Sequence changes in a minibinder against an Hpt domain-containing protein

Target, an Hpt domain-containing protein from Roseobacteraceae: MINWDRVTELREEIGPEDFAEVVEIFLEEVEQVTSRLETAPSMASLGADLHFLKGGALNLGFNAFSTLCQAGETSCAEGTPESVDIARILQAYAESKAEFQAQLNA

Starting binder, 65 residues: MAEFYRGLTRAELRVLMTRDLPGNKAFLAEFLAQVEADGYITLFARRVIEALQQEVAEKERVLAQ

Predicted starting complex, target first:
Amino acid sequence: MINWDRVTELREEIGPEDFAEVVEIFLEEVEQVTSRLETAPSMASLGADLHFLKGGALNLGFNAFSTLCQAGETSCAEGTPESVDIARILQAYAESKAEFQAQLNA
Amino acid sequence: MAEFYRGLTRAELRVLMTRDLPGNKAFLAEFLAQVEADGYITLFARRVIEALQQEVAEKERVLAQ
Repeated sequence: MINWDRVTELREEIGPEDFAEVVEIFLEEVEQVTSRLETAPSMASLGADLHFLKGGALNLGFNAFSTLCQAGETSCAEGTPESVDIARILQAYAESKAEFQAQLNA
Repeated sequence: MAEFYRGLTRAELRVLMTRDLPGNKAFLAEFLAQVEADGYITLFARRVIEALQQEVAEKERVLAQ
């Protein structure tokens, strides 16, 4: 679910204080988008939203979530945005966030 | 001159030059390439880039002494 080597690499490269800050920023930015997808998704912007989520997710090692975002982005590019399983994408984010926070707090 | 050696051992300077600084530069280059490909910069990416730039600058300053 999480690429912990990527998470550790980022923390080592920028230091623990900056890492804690960028994690907060990541969660806030992603959740602004996932919250909109949950309550008022727009087929017109879905592809751009999934592209944004994919890129951000890879940078913090949310690999399972990013893979689902990529699949959805591809569906949008092929002209079938209505086929995107938004609920599954949101579930994958929630599961990934829970795993991430549980490990950081351990 | 003696103060340069008080900061780090020769072995520590070798690790800084051959591992730590190149690692920062490679990671920074990765994020900059992602921003270029995306055509926009998120607050997350901006803060990571700024932190990496600060790390690179500090290490380069140490190596230049």

The site is largely helical. It combines hydrophobic target residues (Leu10, Ile14, Val22, Ile25, Phe26, Phe52) with many acidic ones, including Glu9, Glu13, Asp18, Glu21 and Glu29. The binder meets it with two helices and the loop between them. All structures and outcomes here are computed predictions, not measurements. Each mutant is made from and compared with the template, the best design up to that point.

1. The binder is altered by N24H in helix 1, where Asn24 hydrogen-bonds with both the side chain and the backbone of target Glu13. Its predicted grip is greatly loosened. No reliable bound arrangement emerges, possibly because a rigid imidazole cannot reproduce the hydrogen-bonding geometry of the smaller amide.

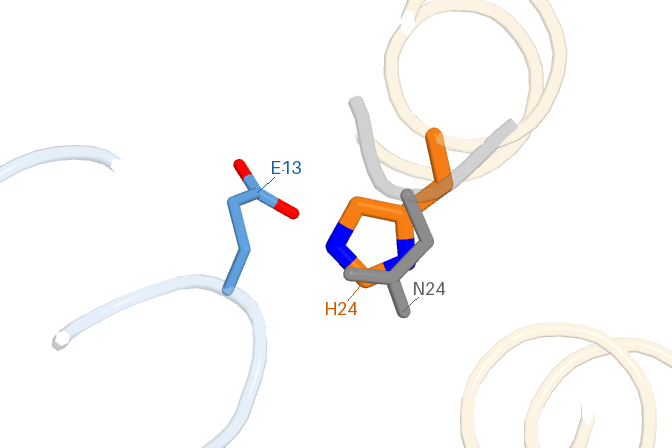
N24H overlaid on the template's pose, with the old side chain gray, the new one orange and target Glu13 blue. Dashes in these pictures mark polar contacts in a single prediction; a bond that most other predictions lack is treated as absent in the text.

2. F27Y and D38K change two helix 1 residues: Phe27 rests against target Arg6, Glu9, Leu10 and Glu13, and Asp38 grazes target His51. Carrying both, the mutant is predicted to bind far more weakly than the template. It cannot be placed with confidence, and the effects of the added hydroxyl and the reversed charge cannot be separated.

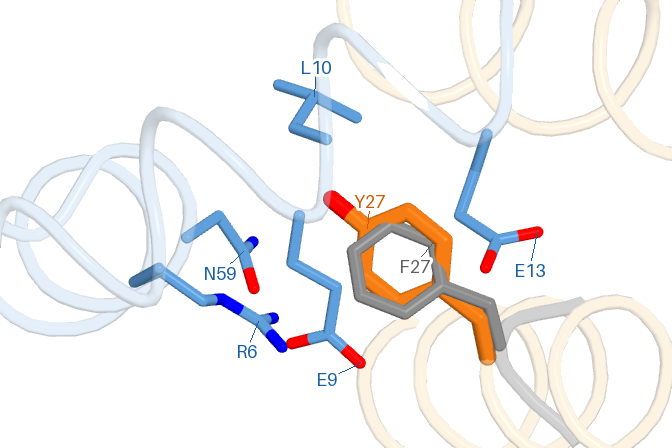
F27Y overlaid on the template's pose, near target Arg6, Glu9, Leu10 and Glu13.

3. F31H replaces a helix 1 ring that lies against target Asn59. Binding is expected to get neither stronger nor weaker, and the template stays. His31 only brushes target Arg6 and Asn59, binder Glu30 nears the like-charged target Glu9, and binder Asn24 loses a hydrogen bond to the target Glu13 backbone. These shifts appear to cost little.

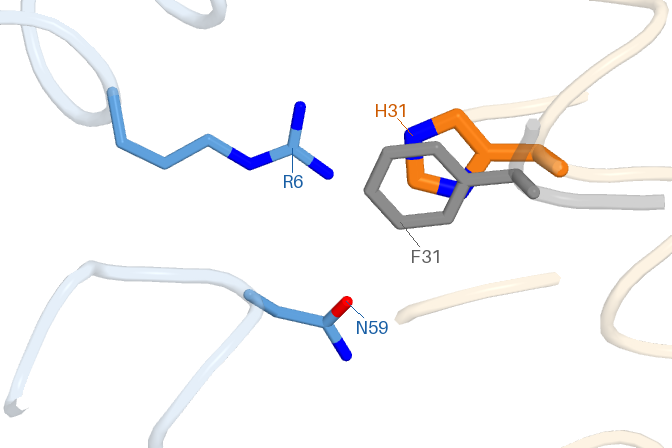
F31H beside target Arg6 and Asn59.

4. Helix 2 is altered by F44I and A51G. Phe44 contacts target Val22, Phe26 and Asn59 and bonds through its backbone to Glu29, while Ala51 sits against target Ile14 and Asp18. The modelled grip is much looser, with no dependable placement. Both changes remove nonpolar surface, and glycine may also destabilize the helix, so either could contribute.

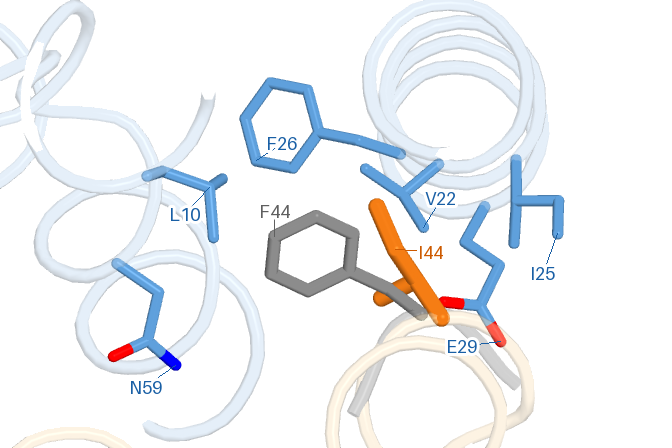
F44I overlaid on the template's pose, near target Val22, Phe26, Glu29 and Asn59.

5. F27M exchanges the ring lying on target Arg6, Glu9, Leu10 and Glu13 for a flexible thioether. This mutant is predicted to be a far stronger binder and becomes the template. Met27 keeps all of those neighbors except Arg6. An unbranched chain plausibly fits around target Leu10 better than a rigid ring.

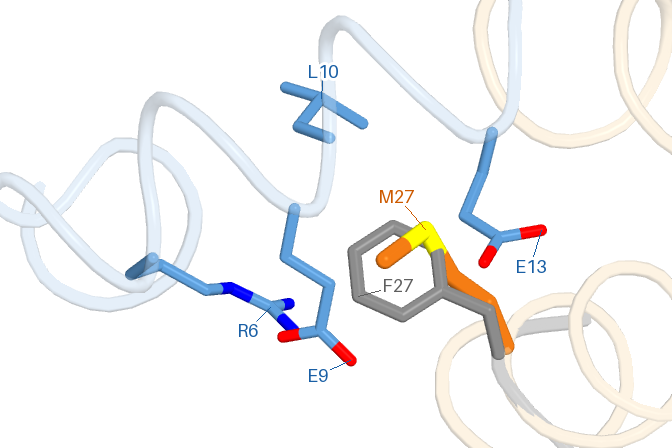
F27M with target Arg6, Glu9, Leu10 and Glu13.

6. D38F puts an aromatic ring where Asp38 lightly touches target His51. The predicted effect is weaker binding. Phe38 lies against target His51, Phe52 and Gly55, but binder Tyr40 loses target His51 and binder Phe4 loses target Ile14. The new packing may come at the expense of more useful contacts.

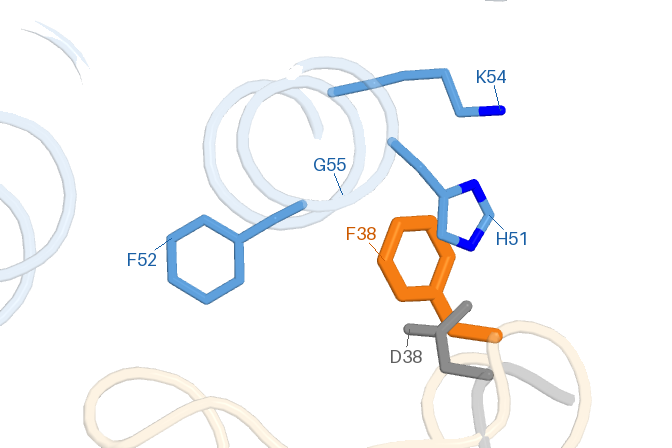
D38F with target His51, Phe52, Lys54 and Gly55.

7. The binder is altered by F44D, at a ring that now contacts target Leu10, Val22, Phe26, Asn59 and Leu60. Its computed grip is sharply loosened, and no credible complex forms. Burying a carboxylate in this mostly hydrophobic pocket is probably costly.

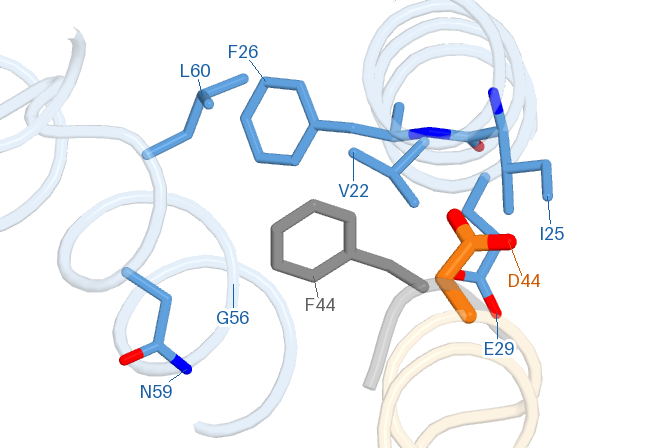
F44D overlaid on the template's pose, among target Val22, Phe26, Asn59 and Leu60.

8. F44I, now alone, replaces the same ring with a branched aliphatic group. Carrying it, the binder is expected to be far weaker than the template. Ile44 reaches only target Phe26, and the backbone hydrogen bonds from binder positions 43 and 44 to target Glu29 are gone. Hydrophobicity alone seems insufficient: the pocket apparently needs the size and shape of the ring.

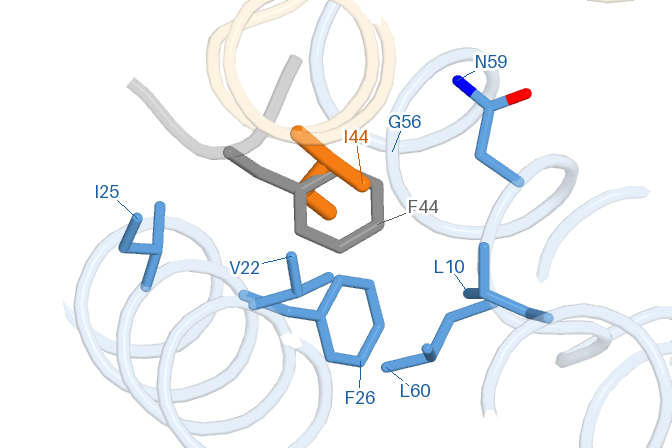
F44I among target Leu10, Val22, Phe26, Asn59 and Leu60.

9. F4Y adds a hydroxyl to a loop residue resting on target Ile14, Gly15 and Pro16. Predicted binding is about the same, and the change is not kept. Tyr4 merely skims target Arg11, Glu12, Gly15 and Pro16, suggesting that close packing here contributes little.

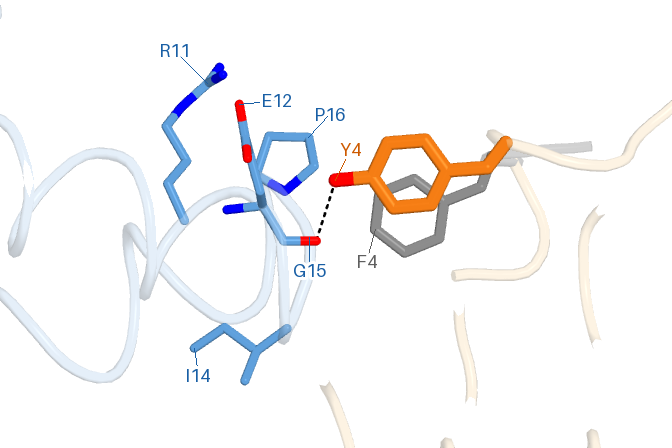
F4Y near target Arg11, Glu12, Ile14, Gly15 and Pro16.

10. The loop between the helices is altered by T42S, where Thr42 leans on target Phe52. The predicted grip is tightened, and this mutant becomes the template. Ser42 touches the same residue, so the contacts do not explain the gain.

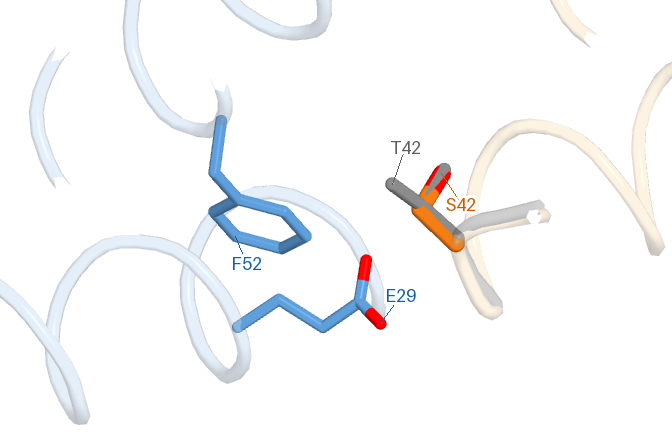
T42S with target Glu29 and Phe52.

11. M27Q places an amide where Met27 contacts target Glu9, Leu10 and Glu13. The mutant is modelled as a far weaker binder. Gln27 hydrogen-bonds to target Arg6 and still meets Glu13, but both it and binder Val48 lose target Leu10. Although binder Phe31 and Phe44 gain contacts, a polar group seems a poor substitute for methionine over this leucine.

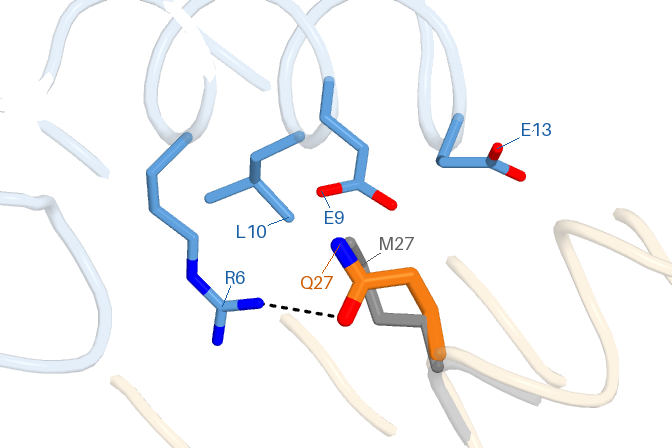
M27Q with target Arg6, Glu9, Leu10 and Glu13.

12. L43F enlarges a helix 2 residue that lies against target Glu29 and bonds to it through the backbone. The expected effect on binding is negligible, so Leu43 stays. Phe43 retains both interactions, consistent with a backbone bond that either side chain can support.

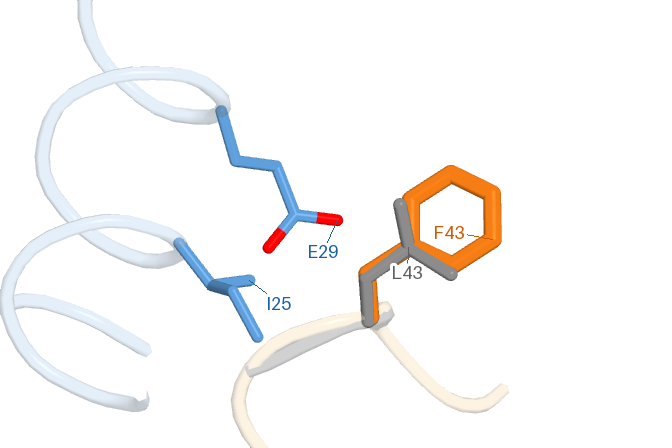
L43F beside target Ile25 and Glu29.

13. The binder is altered by E55A in helix 2, where Glu55 just reaches target Glu13 and Ile14. Its predicted grip stays much as it was, and the template is retained. Ala55 makes no consistent contact, which suggests a peripheral position.

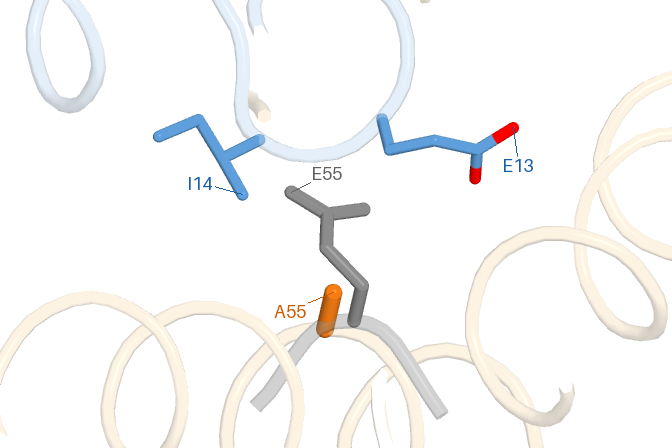
E55A near target Glu13 and Ile14.

14. F31W and V48D change both helices, at Phe31 on target Asn59 and Val48 on target Leu10 and Val22. With the pair, the binder is predicted to be far weaker, and its position on the target becomes uncertain. A charge facing hydrophobic residues is a plausible cause, but the bulkier tryptophan may also matter.

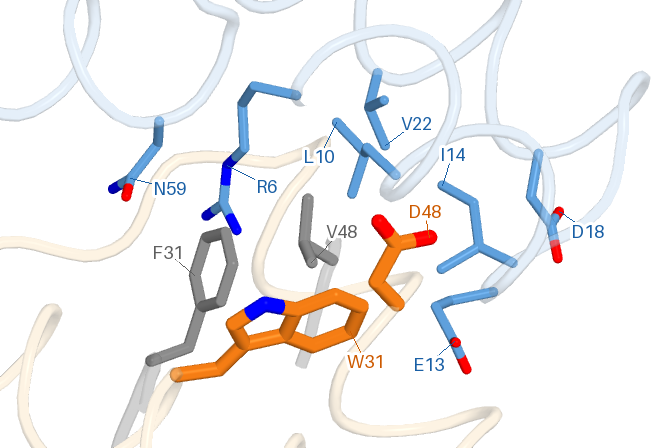
V48D and F31W overlaid on the template's pose, near target Leu10, Val22 and Asn59.

15. M27L introduces a branch into the side chain contacting target Glu9, Leu10 and Glu13. The computed effect is that binding gets weaker. Leu27 keeps those partners, but binder Gln34 loses its hydrogen bond to target Asn59, binder Asp38 bonds to target His51 through its backbone instead of its side chain, and binder Glu30 approaches target Glu9. The branch may shift how helix 1 sits.

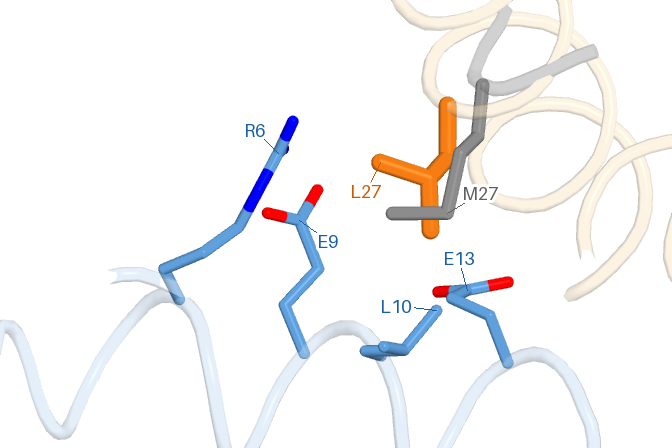
M27L with target Arg6, Glu9, Leu10 and Glu13.

16. The N-terminal loop is altered by M1S and F4K. Met1 has no stable contact, and Phe4 rests on target Gly15 and Pro16. The modelled grip is tightened, and both changes enter the template. Ser1 grazes target Ile14, Gly15 and Pro16, and Lys4 grazes target Glu12. Added positive charge may suit the acidic surface, but neither change can be credited alone.

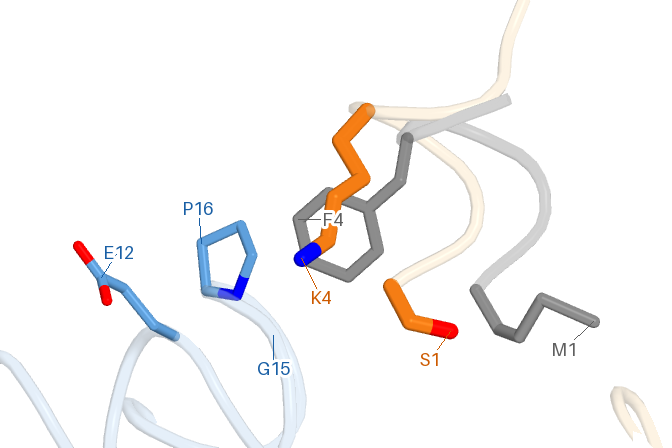
F4K and M1S near target Glu12, Gly15 and Pro16.

17. S1H and R47I replace Ser1, which skims target Ile14 through Pro16, and Arg47 of helix 2, which forms salt bridges with target Asp18 and Glu21 and lies along Val22 and Ile25. This mutant is predicted to bind more weakly than the template. His1 gains a hydrogen bond to the target Gly15 backbone, while Ile47 keeps the packing but loses the salt bridges. Binder Tyr40, Ser42 and Leu43 also lose some packing. The missing charge pairs are a likely cause, though R47I is not tested alone.

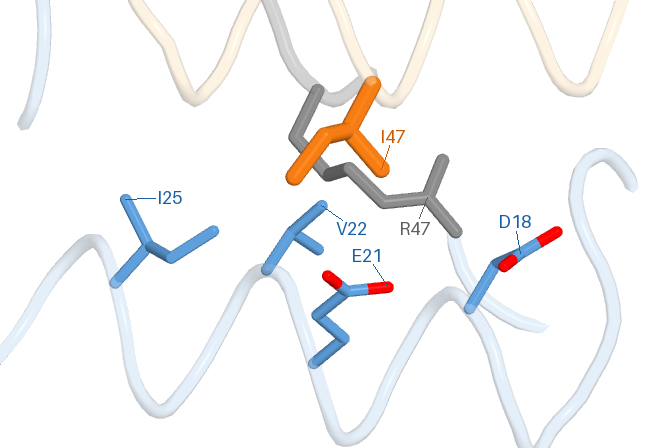
R47I with target Asp18, Glu21, Val22 and Ile25.

The best design carries M1S, F4K, F27M and T42S and is predicted to bind far better than the starting binder.

Final sequence: SAEKYRGLTRAELRVLMTRDLPGNKAMLAEFLAQVEADGYISLFARRVIEALQQEVAEKERVLAQ

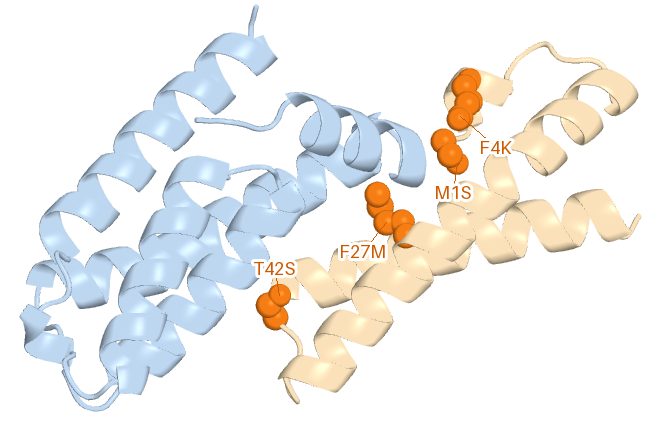
The final complex, with the target pale blue, the binder pale orange and the side chains that differ from the start as orange spheres.

Against this target, the predictions favor a closely fitted hydrophobic center bordered by polar contacts. At binder position 44, phenylalanine fills the pocket at target Val22 and Phe26, and at position 27, flexible methionine suits target Leu10 better than phenylalanine, leucine or glutamine. Binder Val48, Ala51 and Leu52 extend the nonpolar face. Around it, binder Asn24 bonds to target Glu13, the backbone at binder positions 43 and 44 bonds to target Glu29, and binder Arg47 pairs with target Asp18 and Glu21. Serine is preferred over threonine at position 42, and Ser1 with Lys4 is favored as a pair, while positions 31, 43 and 55 each tolerate the single change tried. The predictions argue against acidic or polar groups in the center, a smaller side chain at 44, histidine at 24, phenylalanine at 38 and, less certainly, removing the positive charge at 47.